Target, an F-box associated domain-containing protein from Caenorhabditis remanei: MLSFNIEHVHFTRSISKKLFNRFLKHWIRGSNPRLQCMFLSIDKIDSVNGEIYLKGIDWIEMSEEAKRDIRQKRRLSVSVDMIQIRRTDGTTAVIGTNDSGNILHVRFIVLH

Starting antibody Fv, numbered sequentially along each chain: VH: QVQLVQSGAEVKKPGASVKVSCKASGYTFTKSAIHWVRQAPGQGLEWMGYINPKDGETKYHQNFKDRVTMTRDTSISTAYMELSRLRSDDTAVYYCARLDFSGKTSSGKGYWGQGTTVTVSS VL: DIVMSQSPSSLSASVGDRVTITCKSSQSLYYSYEDENFLAWYQQKPGKSPKLLIYWADTRASGVPDRFSGSGSGTDFTLTISSLQPEDFATYYCQQGYDGVTFGQGTKLEIK

Modelled complex:
Amino acid sequence: MLSFNIEHVHFTRSISKKLFNRFLKHWIRGSNPRLQCMFLSIDKIDSVNGEIYLKGIDWIEMSEEAKRDIRQKRRLSVSVDMIQIRRTDGTTAVIGTNDSGNILHVRFIVLH
Amino acid sequence: QVQLVQSGAEVKKPGASVKVSCKASGYTFTKSAIHWVRQAPGQGLEWMGYINPKDGETKYHQNFKDRVTMTRDTSISTAYMELSRLRSDDTAVYYCARLDFSGKTSSGKGYWGQGTTVTVSS
Amino acid sequence: DIVMSQSPSSLSASVGDRVTITCKSSQSLYYSYEDENFLAWYQQKPGKSPKLLIYWADTRASGVPDRFSGSGSGTDFTLTISSLQPEDFATYYCQQGYDGVTFGQGTKLEIK
């Protein structure tokens, strides 16, 4: 389980899809309340299998307009795709992803 | 909010064709396949195939392969299903749907259009 | 095609009852690379589009009440409604997503 008491985190090694899924579930319930931004990489399994890191997460689709606004404000590449999740207290986070074949690069960004 | 909005009801004669539209909104159209499923009166759900809106790749169920064409227009976020050489047993409600059980941006999302009734009668 | 067989084809039950519906596939829906079974359950009310209840055999979709649960693996799957409510009158379908898509024939649930 990812648990830390800092605002910005950058993992230099890939983490598992299941570990990231567990982190998201705990964050939704209120863990890591000081976290603002987290950068990490997830090892992809074969492209046929799809993404499991969102299993059981009540995530929110974003329009292209909303994505462009976030990309501009946070200086993200146009190749970054995004979804939203909400914490139980109403705080929103964006999960930005950039797919580079074998690795999914992930930016977890808390919005205030 | 994600929506799939389909074109209105159609009445056709045997031998004609029908083209049903499905306009998507509230998400990035090219990120999820659009499936077509039909349901004859009093019957269960029958999968017809899908289109990948990004590149237009299709997969058709063998029962429809000779008569169905699925296309899309990404500029208006709309998918189309055309069924030719209609028969009376093609009378059904036709649905477009996202059936995302694997994929990068979707997990556990099932969105369905409202359905389009196609009636084939002489 | 992977054939999906549901049982029973119809049933009647009272509010508060525990109800089970089974679904059997002609081949395994288990995908070992993701450790997931590609099986979903839908609810459909007359004149309405199907509504996703359960995906990947055992995970409730967003907004689905806790009384709905899915179980099973491989070729044998079960949908359970733990305490039947009046709004649960509907037809229920299983669906495989392992190779193309196939639906079960449906189970009509009538409330006494």

All structures and binding effects here are computed, and confirming them would take experiments.

## Step 1: heavy T28Y and Y111T

The changes are heavy T28Y and Y111T, and the predicted hold is looser than that of the starting design, our reference. Heavy T28 hydrogen-bonds to target E64 and K67, while heavy Y111 grazes target E61. The variant cannot be placed reliably. Tyrosine may be too bulky to replace threonine against that helix, but either change could be responsible.

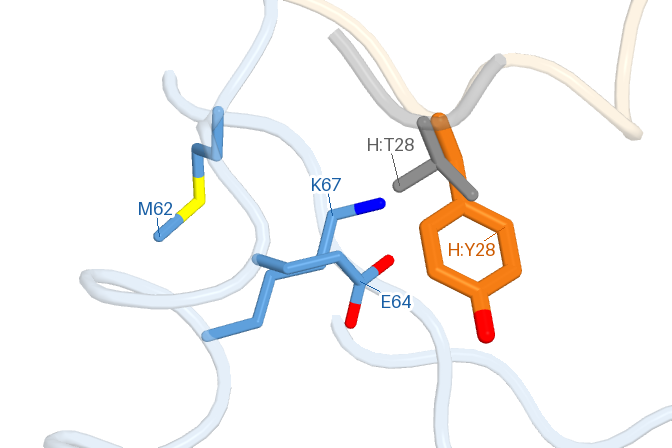
Heavy T28Y overlaid on the earlier pose, with the old side chain gray, the new one orange and target M62, E64 and K67 blue. These views use one predicted model apiece and draw its polar contacts as dashes; the description keeps to bonds found in a majority of the models.

## Step 2: heavy R98K and light E34N

With heavy R98K and light E34N in place, the binder is predicted to underperform the reference. The original residues form salt bridges, heavy R98 with target E61 and light E34 with target K17. Lysine keeps its position's charge and asparagine does not, but without a trustworthy pose the cause stays open.

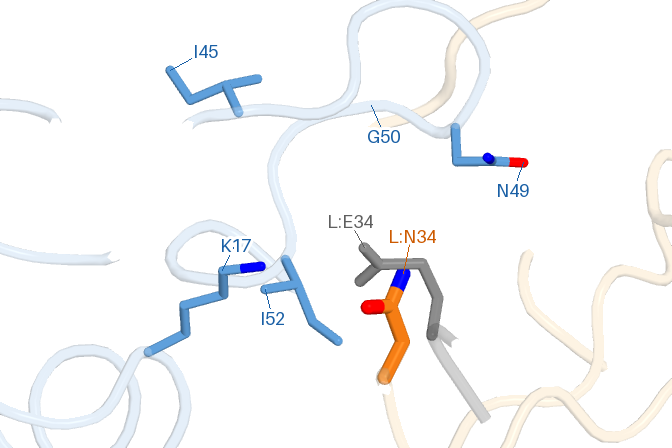
Light E34N with target K17, I45, N49, G50 and I52.

## Step 3: heavy S102E and light E36D

Heavy S102E plus light E36D versus the reference: the predicted advantage goes to the reference. Heavy S102 only brushes target V48 and N49, whereas light E36 lies against target I52 and K55 and pairs with the lysine's charge. The variant's placement is uncertain. Aspartate may fall short, or the added glutamate may be unwelcome near target E51.

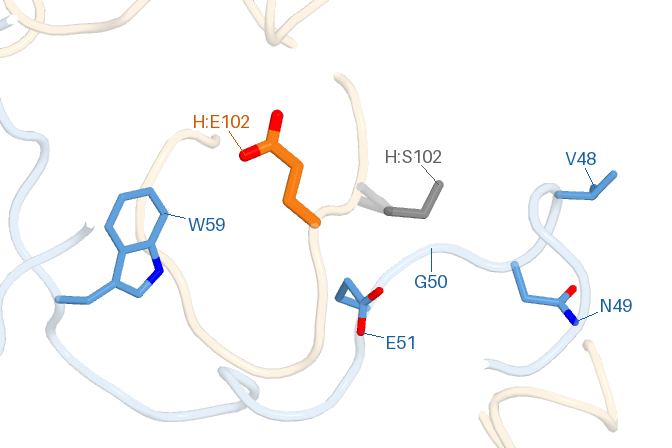
Heavy S102E overlaid on the earlier pose, with target V48, N49, E51 and W59.

## Step 4: light E34D

The binder with light E34D is expected to bind more avidly and becomes the reference. Glutamate bridges to target K17 and rests on N49. Aspartate keeps the bridge and hydrogen-bonds to target S47 and the backbone of V48 and N49. Light Y31 also gains a bond to target D46's backbone. The shorter side chain apparently puts its carboxylate where this loop can engage it.

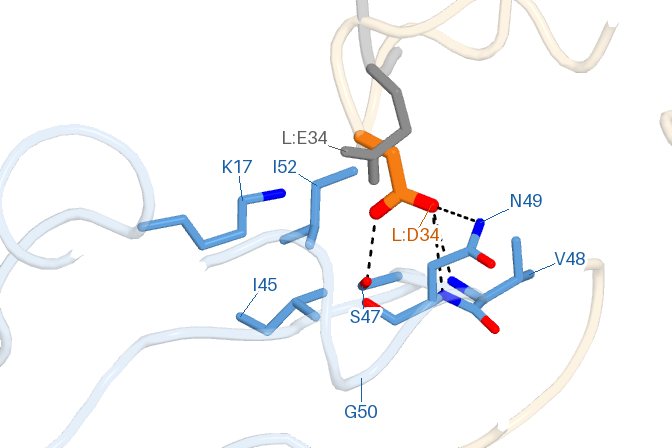
Light E34D with target K17, S47, V48 and N49.

## Step 5: light Y33K and T59A

The light Y33K and T59A variant is predicted to bind more tightly, so both changes carry forward. Light K33 lies against target D46 as the tyrosine does, but lacks its backbone hydrogen bond to target K17. Light A59 still touches target K55, and heavy K109 loses its salt bridge to target D58. A positive charge beside target D46 plausibly helps, though the contacts show no clear gain and neither change is tested alone.

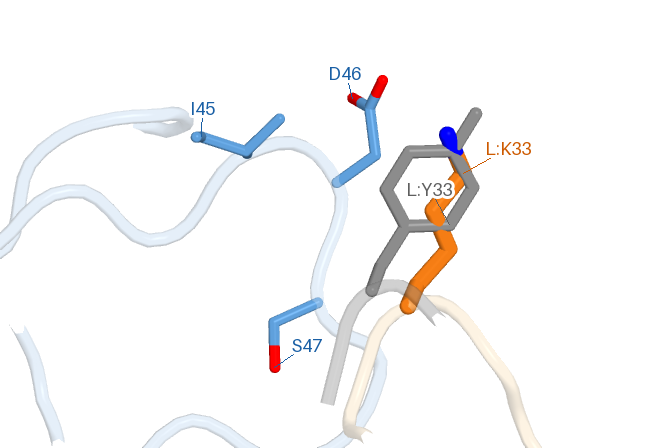
Light Y33K with target I45, D46 and S47.

## Step 6: light D34L and F38L

The changes are light D34L and F38L, and the predicted hold is about the same, so the reference stays. Light D34's hydrogen bonds to the target's S47–N49 loop give way to leucine packing against target K17 and I52, with a backbone bond to K17. Light position 38 loses contact with target V48. The binder shifts and light K33 meets target I45, so new contacts may offset the losses.

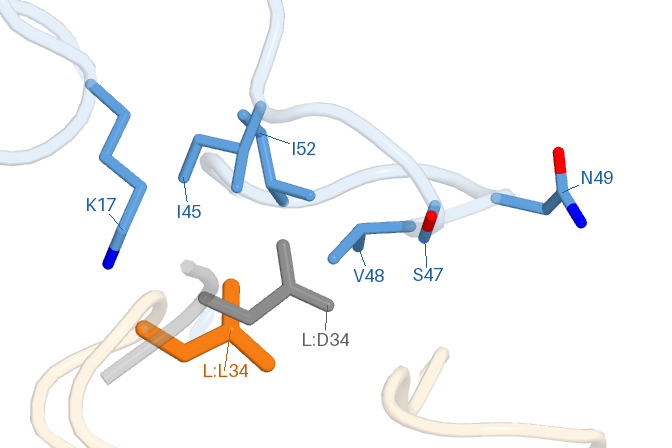
Light D34L with target K17, S47, V48, N49 and I52.

## Step 7: heavy G103V and S107V

With heavy G103V and S107V, the binder roughly matches the reference in predicted binding, and neither is kept. Heavy position 103 loses its backbone hydrogen bond with target V48. Heavy position 107 trades backbone bonds to target E51 and W59 for packing against E51. The contacts do not readily explain why this costs so little.

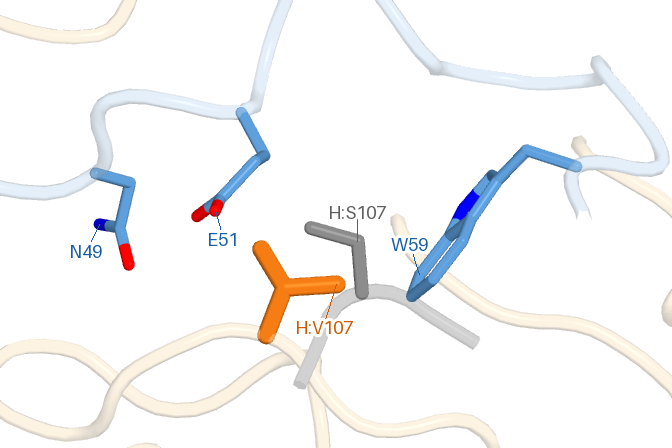
Heavy S107V with target N49, E51 and W59.

## Step 8: light D34N

Light D34N versus the reference: predicted binding favors the reference. Aspartate's hydrogen bonds to target S47, V48 and N49 disappear, leaving only glancing contacts, and light F38 and W56 lose their packing on the same loop. Asparagine is similar in size but swaps an acceptor oxygen for a donor group and loses the charge. It seems to offer neither aspartate's hydrogen bonding nor leucine's compensating packing.

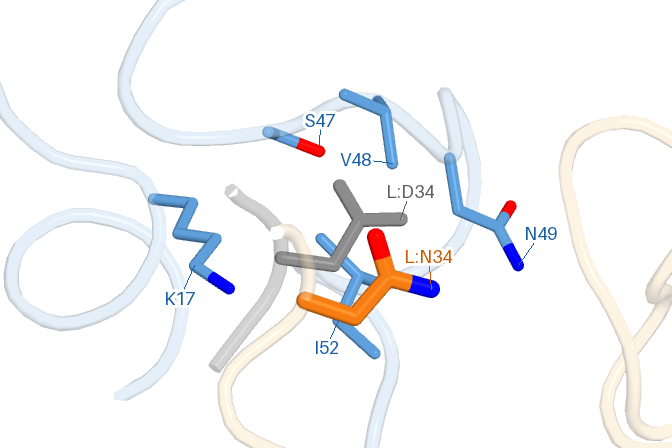
Light D34N with target K17, S47, V48, N49 and I52.

## Step 9: light Y31F

The light Y31F variant is expected to bind about as well as the reference, which stays. Tyrosine rests against target V48, while phenylalanine finds no lasting contact. Light D34 and F38 also lose packing against target S47 and V48, respectively. These particular contacts appear to contribute little.

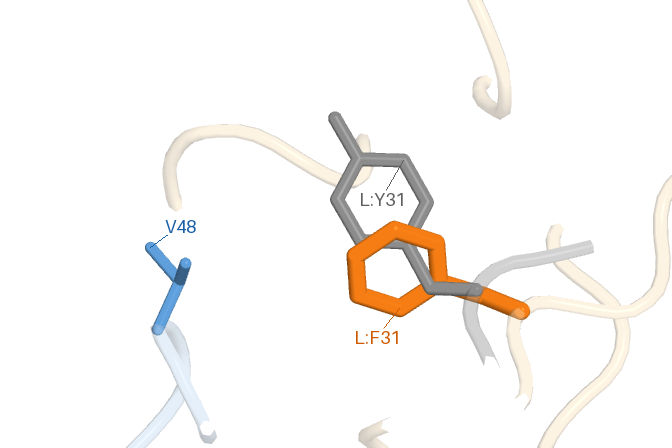
Light Y31F with target V48.

## Step 10: light A59R

The change is light A59R, and the predicted hold is far looser. Alanine sits against target K55, and the arginine variant has no dependable pose. Since threonine and alanine both fit here, a long, positive side chain probably crowds and repels that lysine.

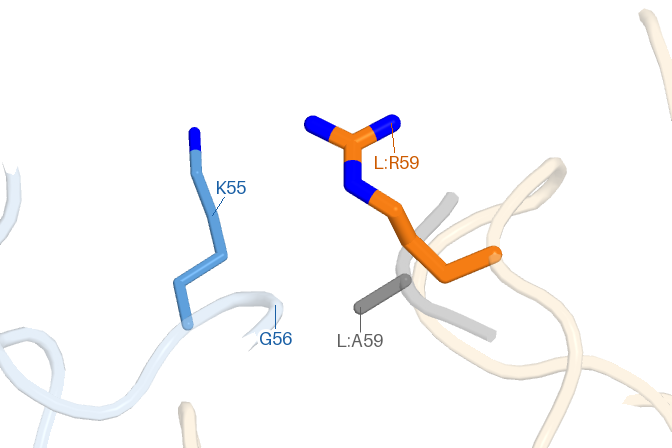
Light A59R with target K55 and G56.

## Step 11: heavy S107N and K109S

With heavy S107N and K109S, the binder is predicted to underperform the reference. Heavy S107 makes backbone hydrogen bonds to target E51 and W59, and heavy K109 lies against W59 and bonds to its backbone. Neither replacement keeps a stable contact. The binder shifts, gaining contacts with target D81, K18 and N49 but losing light D34's bond to target S47. Step 7 tolerates losing the serine's bonds, which points tentatively to the lysine.

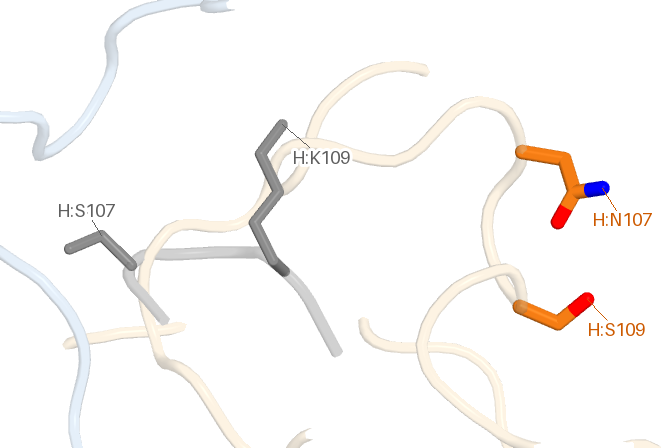
Heavy S107N and K109S, with the old binder overlaid on the new pose and no target residue near enough to draw.

## Step 12: heavy D100F and light F38Y

Heavy D100F plus light F38Y versus the reference: the variant has the predicted advantage and takes over. Light position 38 moves its packing from target V48 to N49, whose polar side chain may suit tyrosine, and light D34 loses packing on target S47. Heavy position 100 has no consistent target contact before or after, so any effect there is probably indirect, perhaps through the shape of CDR-H3. The credit cannot be divided.

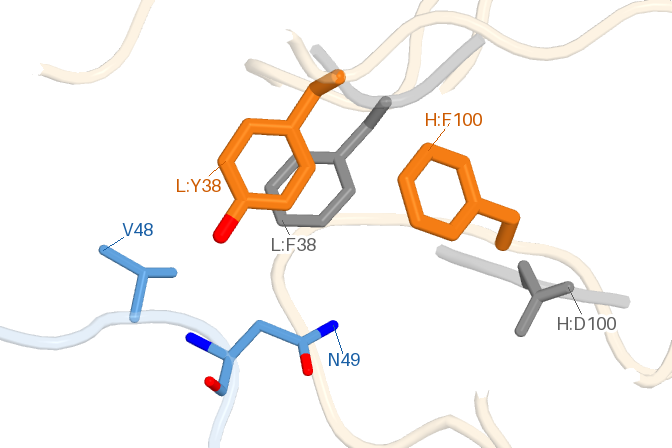
Light F38Y and heavy D100F with target V48 and N49.

## Step 13: heavy R98H

The binder with heavy R98H is expected to bind more avidly and becomes the reference. Arginine's salt bridge to target E61 goes, and histidine makes no lasting contact. Heavy T28 and S106 lose packing on target E64 and W59, while heavy K31 gains it on target D81. The heavy loops may settle differently, but the contacts do not clearly explain the gain.

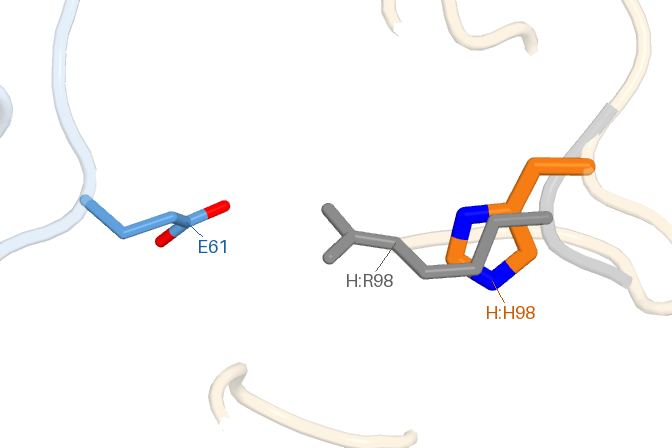
Heavy R98H with target E61.

## Step 14: light E36L and Y55F

The light E36L and Y55F variant is predicted to bind far less tightly than the reference. Light E36 forms salt bridges with target K18 and K55, and the framework residue light Y55 hydrogen-bonds to target G56's backbone. No reliable pose emerges. The changes remove the carboxylate and hydroxyl behind those interactions, a likely cause, though their shares are unknown.

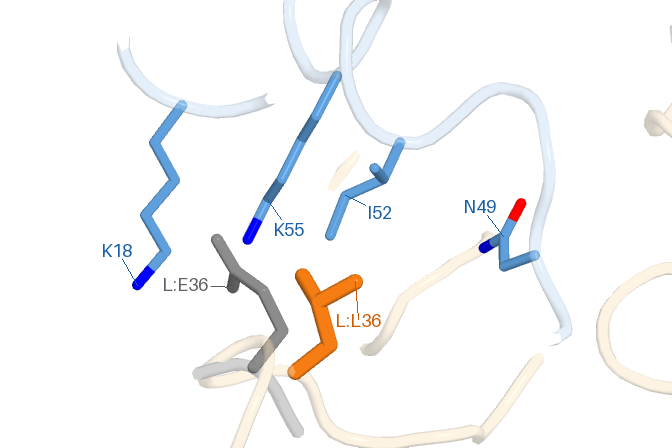
Light E36L with target K18, N49, I52 and K55.

## Step 15: light Y38R and S62F

The light Y38R and S62F variant is expected to bind less tightly, leaving the reference unchanged. Light position 38 moves from target N49 to V48, and light position 62 exchanges a hydrogen bond to target D58 for simple packing. Heavy F101 loses its backbone bond to target N49, and light Y31 leaves target V48. Phenylalanine is a poor partner for a carboxylate, but arginine may also disturb the loop contacts.

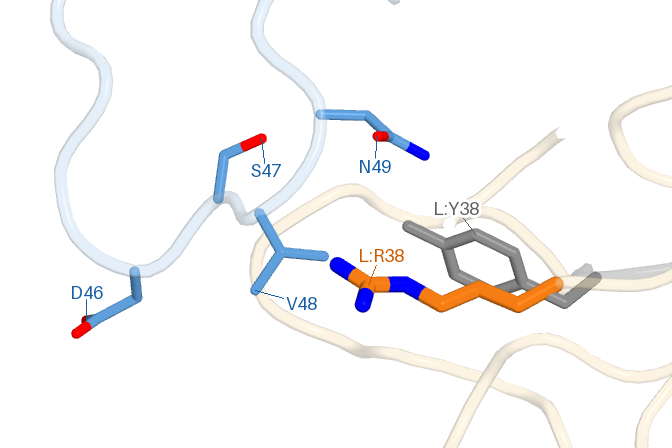
Light Y38R with target D46, S47, V48 and N49.

## What the predictions favor

The best design comes from step 13 and is predicted to bind far better than the start. It carries heavy R98H and D100F with light Y33K, E34D, F38Y and T59A.

Its sequence: VH: QVQLVQSGAEVKKPGASVKVSCKASGYTFTKSAIHWVRQAPGQGLEWMGYINPKDGETKYHQNFKDRVTMTRDTSISTAYMELSRLRSDDTAVYYCAHLFFSGKTSSGKGYWGQGTTVTVSS VL: DIVMSQSPSSLSASVGDRVTITCKSSQSLYYSKDDENYLAWYQQKPGKSPKLLIYWADARASGVPDRFSGSGSGTDFTLTISSLQPEDFATYYCQQGYDGVTFGQGTKLEIK

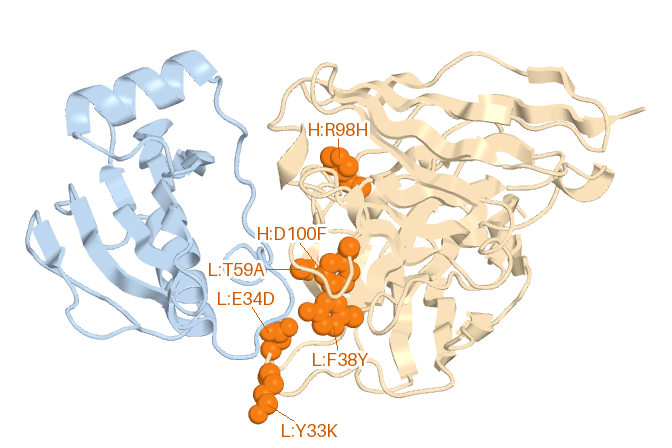
The final complex, with the target pale blue, the binder pale orange and side chains that differ from the start as orange spheres.

Around target K18, I52 and K55, the predictions favor acidic side chains backed by packing. Light E36 and D58 supply the charge, light W56 the aromatic surface, and light A59 a small neighbor for target K55.

At the target's D46–N49 loop, aspartate at light 34 has the clearest support. Light K33, which pairs with target D46 in the final model, and light Y38 are favored only as parts of paired changes. Heavy CDR-H3 meets this loop largely through its backbone.

Along target G56–W59, the favored design keeps hydrogen-bond donors at light Y55, light S62 and heavy K109. Histidine is preferred to arginine at heavy 98, so not every salt bridge is worth keeping.

The predictions argue directly against arginine at light 59 and asparagine at light 34. Less certainly, because the evidence comes from pairs, they argue against shortening or neutralizing light E36 and against replacing those donors.